Q: The target is a DOMON-like domain-containing protein from Chloroflexota: MTKQTFSLVPFPATNLPDITVRGNISRQDNSVSLHYEVCGNIETIQFPESSITASRKDELWTATCFEFFLAIKDQPQYWEFNMSPSGDWNVFVMDAYRRVGFRAETKISRLPFDFKKHSHEYSLDVLANLNPIIPADRNIQIGIAAIVQSTDGQETYWALAHPAQQADFHLQEGFIITL

The starting nanobody, numbered sequentially along its chain, is: QVQLVESGGGLVQAGGSLRLSCAASGRAFYVLVYGWFRQAPGKEREIVGAIIESRNSTYYADSVRGRVTISRDYAQNTVYLQMNSLKPEDTAVYYCAANYRVEGDEYLKPEGYKYWGQGTQVTVSS

Predicted complex (target, then binder):
């Protein structure tokens, strides 16, 4: 129920975009509400165009993409949620780190979210109903991330934390928010 | 973009050993399969082995079974090919390859891989 605020940290890179990626997250009635804000030199960021019909799609992370991950505390199974500025989305489940058992999570059939351009920022608001996959009385560990593609084709990797020597959003040591 | 850089090739005498490395970067944490291939002059590129992360399994071609081992260093995001008891017929350019998808047995063929390194030469002298 209590909102937790966050700022994503870019993995070190040469020519990072001059932006911030911030937001907040909460859990109520076993649904996660997650808000992202992208501010700064947003004109240097390439955002996918809106799809005519938003749908479940693979490999959304090959362009600018907003992601969050969740696991029940101390369990190796985890989920990856992908939200594209195009409106396309997917949810995957893995049995263990490095995508062991990787497959679409078919128990989740919709992922409502909005991606909006404002005068000086972009925002994304997602509501994820966890009832199909997570008991309401179990604490969950959350990782929050984004892949940011610049208009020049460079990619940067933004997350709550970067516990490894390279960017790796799937490391559960980076799931540092508890809900 | 997945970038793959092989290293560790060179000249070695028959019966010797080499360890090849494939350092992966970029979006490499989305990769589901890494393959090692080799190509001798005038021959088709052929699989040596693969590590299929989503299946937690490893494959080795019959021609090298018992002589090679594929392993992973997750901290360095590197895939290794340890080759022992090398023979002159192992002389080839060795390639690391990767893909975001694994369908059926497509990992056995070069067409199952979207990303490739530039290769490293292994020469086994008699």
């Amino acid at each position: 129920m209590t909102k937790q605020t966050f700022s994503l940290v870019p993995f070190p890179a040469t020519n990072l975009p001059d932006i911030t990626v911030r937001g907040n997250i909460s859990r109520q009635d076993n649904s996660v509400s997650l808000h992202y804000e992208v501010c700064g030199n947003i004109e240097t960021i390439q955002f996918p165009e809106s799809s005519i019909t938003a749908s479940r799609k693979d490999e959304l992370w090959t362009a600018t993409c907003f992601e969050f991950f969740l696991a029940i505390k101390d369990q190796p199974q985890y989920w990856e949620f992908n939200m594209s500025p195009s409106g396309d989305w997917n949810v995957f489940v893995m049995d263990a780190y490095r995508r062991v058992g990787f497959r679409a999570e078919t128990k989740i059939s919709r992922l409502p979210f909005d991606f909006k351009k404002h005068s000086h920022e972009y925002s994304l608001d997602v509501l994820a109903n966890l009832n199909p996959i997570i008991p309401a009385d179990r604490n969950i560990q959350i990782g929050i991330a984004a892949i940011v593609q610049s208009t020049d084709g460079q990619e940067t990797y933004w997350a709550l934390a970067h516990p490894a020597q390279q960017a790796d959003f799937h490391l559960q040591e980076g799931f540092i928010i508890t809900l | 973009q997945v970038q793959l850089v092989e290293s560790g090739g060179g000249l070695v005498q028959a019966g010797g050993s080499l360890r090849l490395s494939c350092a992966a970067s970029g979006r490499a944490f989305y990769v589901l399969v890494y393959g090692w291939f080799r190509q001798a002059p005038g021959k088709e590129r052929e699989i040596v082995g693969a590590i299929i992360e989503s299946r937690n399994s490893t494959y080795y071609a019959d021609s090298v079974r018992g002589r090679v081992t594929i392993s992973r260093d997750y901290a360095q995001n590197t895939v290794y090919l340890q080759m022992n008891s090398l023979k002159p017929e192992d002389t080839a350019v060795y390639y690391c390859a990767a893909n975001y998808r694994v369908e059926g047995d497509e990992y056995l063929k070069p067409e199952g891989y979207k990303y490739w390194g530039q290769g490293t030469q292994v020469t086994v002298s008699s």

A: Every structure and outcome here comes from a computed prediction, not a laboratory measurement.

Q: Binder G26 in CDR1 grazes target Y157, and binder L32 rests against target R99 and F102. Suppose G26E+L32W were introduced. What would happen to binding?

A: It is predicted to weaken greatly. No reliable pose emerges to show which substitution is responsible. The starting design remains the template, the design each trial builds on.

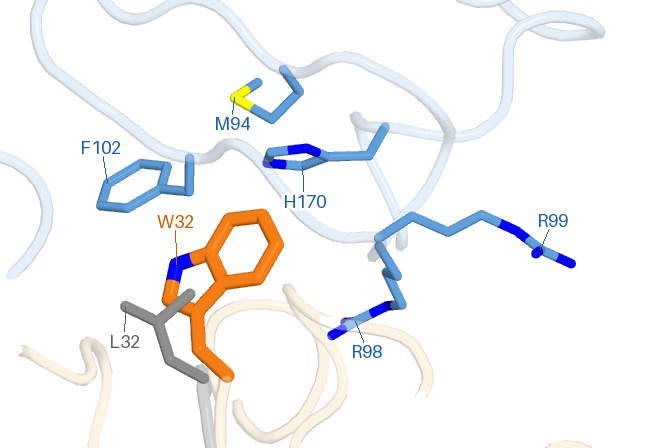
L32W near target R99 and F102, with the old side chain gray, the new one orange and target residues blue. These views use one predicted model apiece and draw its polar contacts as dashes; some don't hold up in repeat predictions, and the text doesn't count them.

Q: Binder V31 in CDR1 only brushes target R99. Is the V31A variant going to bind worse?

A: Yes, far worse in the prediction, with no dependable pose. So faint a contact doesn't explain that; valine may support the loop's shape.

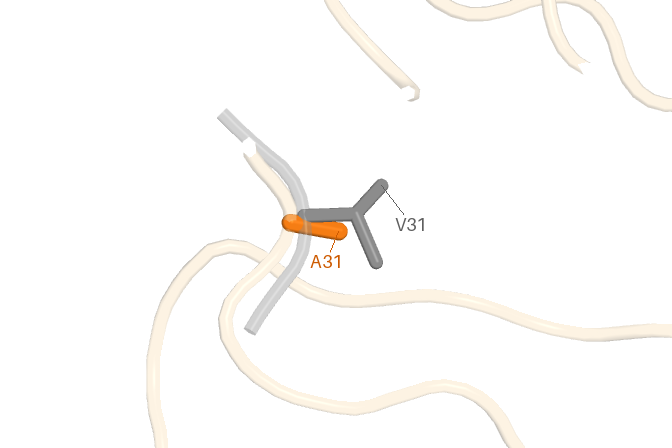
V31A, with no target residue close enough to draw.

Q: Binder K114 in CDR3 has no stable contact with the target. Would you keep K114R or drop it?

A: Keep it; predicted binding improves, and it joins the template. The arginine forms a salt bridge with target E59, perhaps because it reaches farther than lysine.

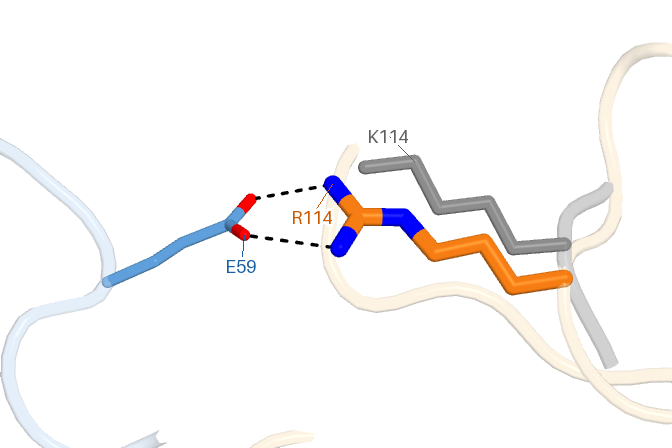
K114R beside target E59.

Q: Binder F29 in CDR1 lies against target Y157, A167, D168 and F169, and binder L32 against target R99 and F102. What would F29Y+L32Q do?

A: Binding would be expected to fall sharply. Both substitutions add polar groups to hydrophobic side chains, but without a trustworthy pose the cause stays open.

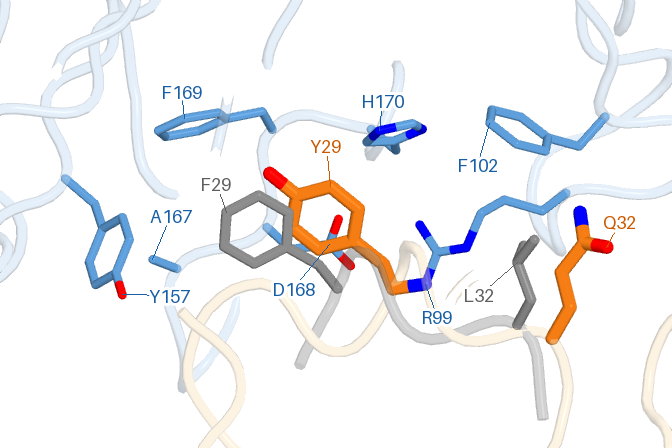
F29Y+L32Q among target R99, F102, Y157 and A167 through H170.

Q: Is L32N alone, changing that same contact with target R99 and F102, going to bind worse?

A: No, it is predicted to bind about equally, so the template keeps leucine. Asparagine only skims both residues, which suggests that leucine's packing is dispensable.

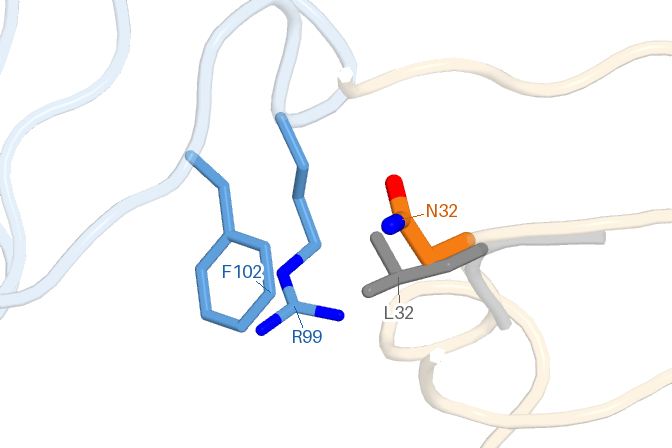
L32N beside target R99 and F102.

Q: Binder Y30 in CDR1 leans on target W61 and hydrogen-bonds to target E67 and E80, while its backbone bonds to target R99. Would you keep Y30S?

A: Drop it; predicted binding suffers badly. Serine makes only glancing contact with target R99 and H170, and is probably too short to reach the glutamates. Elsewhere, binder R27 gains contact with target I147, and binder R72 no longer sits near the like charge of target R98.

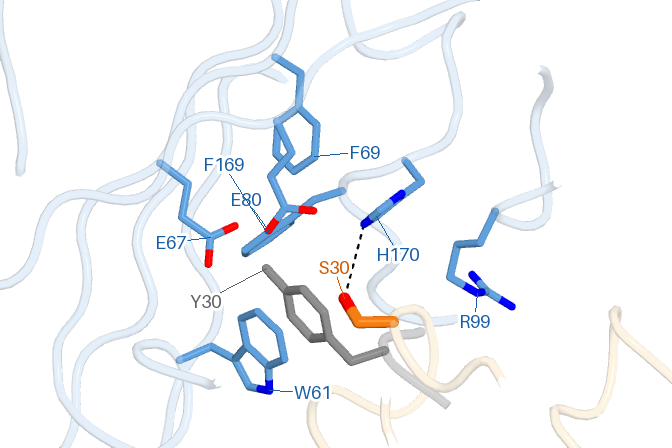
Y30S with target W61, E67, E80, R99 and H170.

Q: Suppose G26V replaced the binder glycine that grazes target Y157. What would happen?

A: Modelled binding weakens. Valine settles against target Y157 and A167, and nearby binder residues gain contacts with target R99 and I147, but binder R27 loses its hydrogen bond to the backbone of target T62. The added side chain may shift the loop unfavorably.

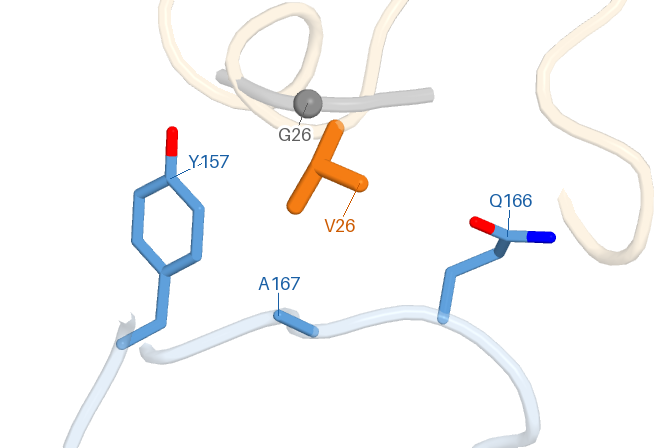
G26V near target Y157, Q166 and A167.

Q: Binder Y30 hydrogen-bonds to target E67 and E80, while binder E53 in CDR2 lightly touches target R98 and V100. Is Y30F+E53I going to bind worse?

A: Yes, much worse by prediction, and no convincing pose appears. Losing the hydroxyl that serves the glutamates is a plausible cause, though E53I may contribute.

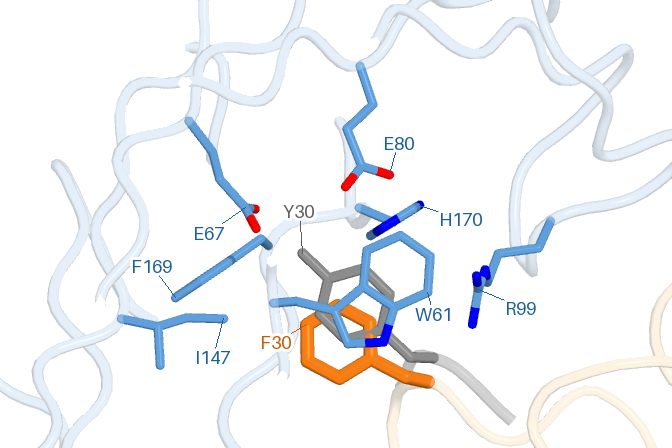
Y30F with target W61, E67, E80 and R99.

Q: Binder R27 in CDR1 lies along target W61, T62, E155 and Y157, with a salt bridge to E155 and hydrogen bonds to T62 and Y157. Binder L32 meets target R99 and F102. Keep or drop R27Y+L32Y?

A: Drop it; computed binding suffers greatly, and the pose is uncertain. The lost charge or either new ring could be responsible.

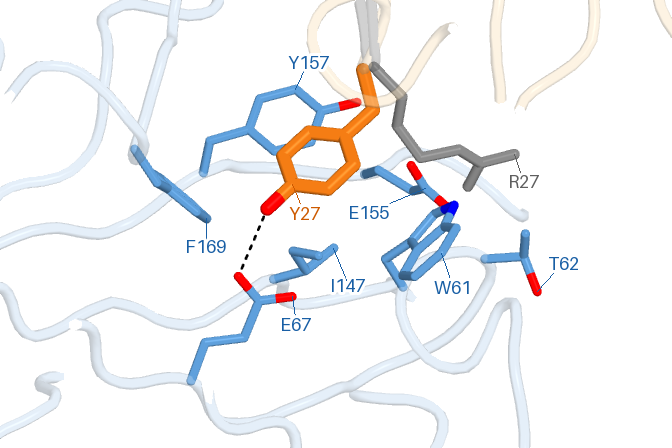
R27Y among target W61, T62, E155 and Y157.

Q: Suppose R27N+Y30K were introduced, replacing the binder's partner for target E155 and its partner for target E67 and E80. What would happen?

A: Binding is predicted to improve greatly, and both substitutions enter the template. Binder K30 forms salt bridges with E67 and E80 while retaining the contacts with target W61 and R99. Binder N27 gives up the E155 bridge, but hydrogen-bonds to the backbone of target W61 and stays against target Y157. Binder Q1 and Y100 gain contact with target E155 and T62, respectively. A positive charge plausibly suits the paired glutamates, though neither substitution is tested alone.

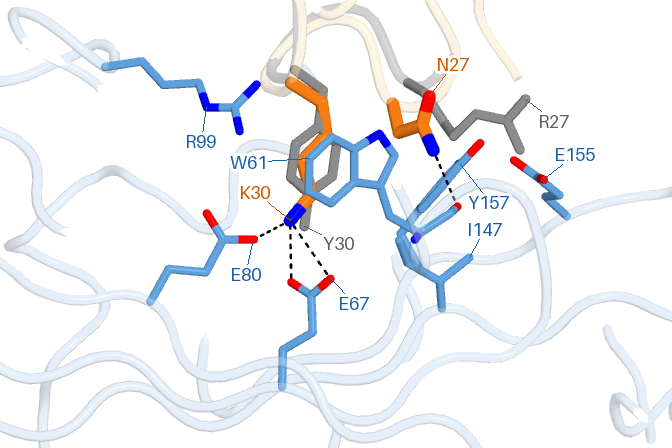
R27N+Y30K with target W61, E67, E80, E155 and Y157.

Q: Binder F29 now touches target Y157 and A167 through H170, and binder L32 still meets target R99 and F102. Is F29W+L32F going to bind worse?

A: Yes, it is expected to bind far worse. Tryptophan touches the same residues, while binder F32 retains only target F102. The extra bulk may fit poorly, but the contacts don't establish which substitution is to blame.

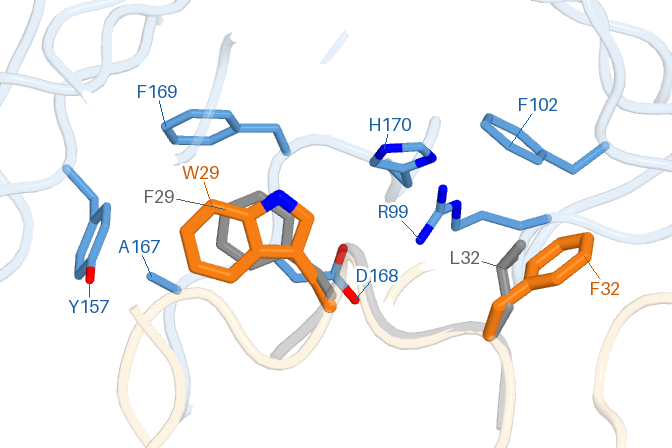
F29W+L32F near target R99, F102, Y157 and F169.

Q: Binder Y100 in CDR3 rests on target E59, W61 and T62. Would you keep Y100R or drop it?

A: Drop it; predicted binding falls steeply, leaving no reliable pose. Despite the nearby acid, this surface may need an aromatic ring more than a positive charge.

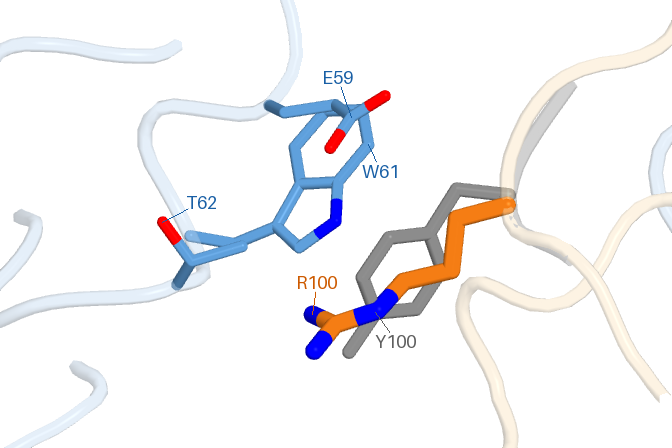
Y100R beside target E59, W61 and T62.

Q: Suppose L32S shortened the binder side chain lying against target R99 and F102. What would happen to binding?

A: It would be expected to improve, so the template takes L32S. Serine hydrogen-bonds to target R99, as does the backbone of binder Y100, and binder Q76 bonds to target Q165. Since asparagine makes little difference here, the benefit may depend on serine's small size and bonding geometry more than on polarity alone.

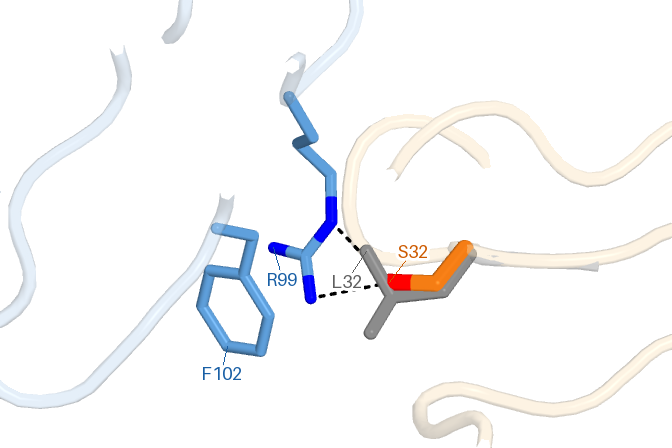
L32S beside target R99 and F102.

Q: The ring of binder F29 sits against target Y157 and A167 through H170. Is the F29R variant going to bind worse?

A: Yes, the prediction is far worse. Arginine forms a salt bridge with target D168 but loses the rest of the patch. One charge pair apparently cannot replace the ring's broad contact.

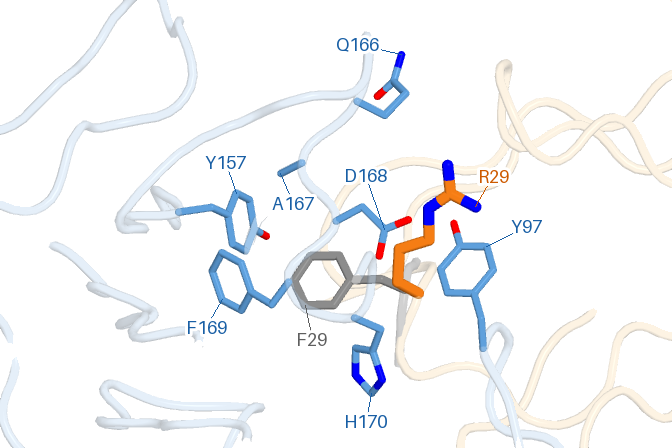
F29R near target Y157 and A167 through H170.

Q: Binder S32 bonds to target R99, and binder S54 in CDR2 pairs backbone to backbone with target G101. Would you keep S32P+S54N or drop it?

A: Drop it; modelled binding suffers badly. Proline makes no lasting contact, and binder N54 lies against target F102 instead of bonding to G101. The bonds that binder Q76 and Y100 gain with L32S also vanish. Proline cannot donate a hydrogen bond and may distort the loop, but either substitution could matter.

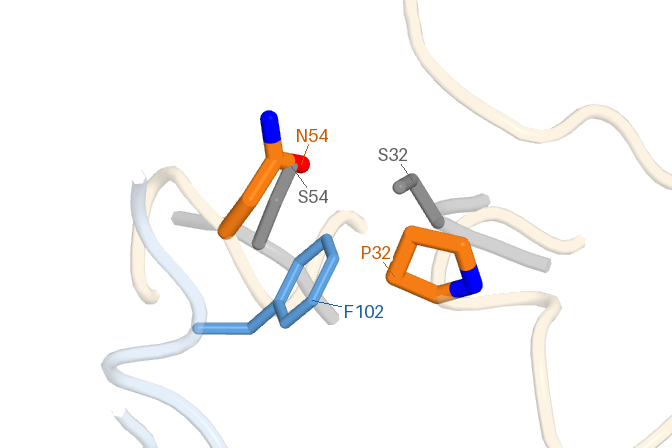
S32P+S54N near target F102, with the old binder laid onto the new pose.

Q: Binder Y100 covers target E59, W61 and T62, and its backbone bonds to target R99. Suppose Y100Q were introduced. What would happen?

A: Predicted binding weakens greatly. Glutamine keeps the backbone bond and both touches and hydrogen-bonds to target W61, but loses E59 and T62. As with arginine, the likely shortfall is the missing flat ring.

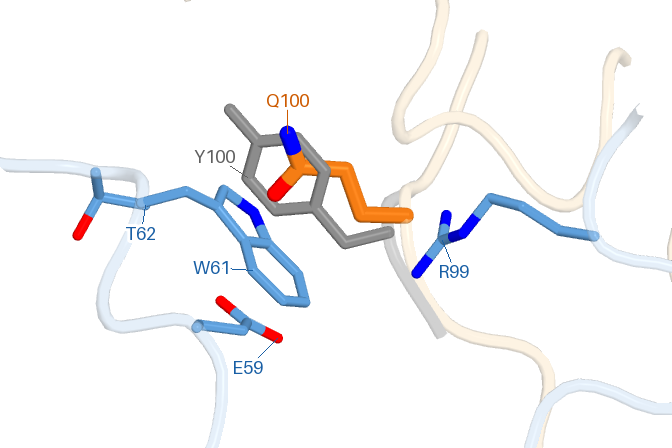
Y100Q with target E59, W61, T62 and R99.

Q: F29L changes the binder residue spanning target Y157 and A167 through H170. Is that variant going to bind worse?

A: Yes, much worse as computed. Leucine reaches only target A167 and D168, losing the rings of Y157, F169 and H170. Hydrophobicity alone seems insufficient without phenylalanine's aromatic shape.

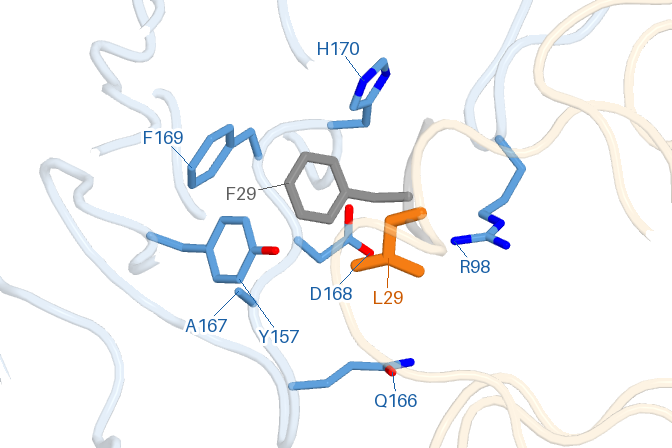
F29L near target Y157 and A167 through H170.

Q: Which design comes out best overall?

A: The template carrying R27N+Y30K+L32S+K114R, which has a confidently modelled interface and is predicted to bind far better than the start. Its sequence is: QVQLVESGGGLVQAGGSLRLSCAASGNAFKVSVYGWFRQAPGKEREIVGAIIESRNSTYYADSVRGRVTISRDYAQNTVYLQMNSLKPEDTAVYYCAANYRVEGDEYLKPEGYRYWGQGTQVTVSS

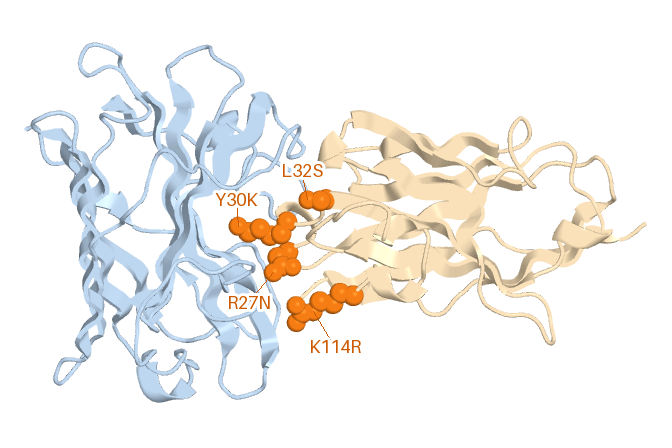
The whole final complex, with the target pale blue, the binder pale orange and the side chains that differ from the start as orange spheres.

Q: What does this target want from a binder?

A: The predictions favor an interface centered on CDR1. They prefer lysine at binder position 30, facing target E67 and E80, together with asparagine at 27, beside target W61 and Y157. They also favor phenylalanine at 29, against target Y157 and A167 through H170, and a small hydrogen-bonding serine at 32, next to target R99. In CDR3, they favor tyrosine at 100, over target E59, W61 and T62, and arginine at 114, paired with E59.

They argue against trading the rings of binder F29 or Y100 for nonaromatic side chains, cutting position 30 down to serine, enlarging G26 or trimming V31. Aromatic residues or proline at 32 also fare poorly, though only alongside other substitutions, so that warning is less certain.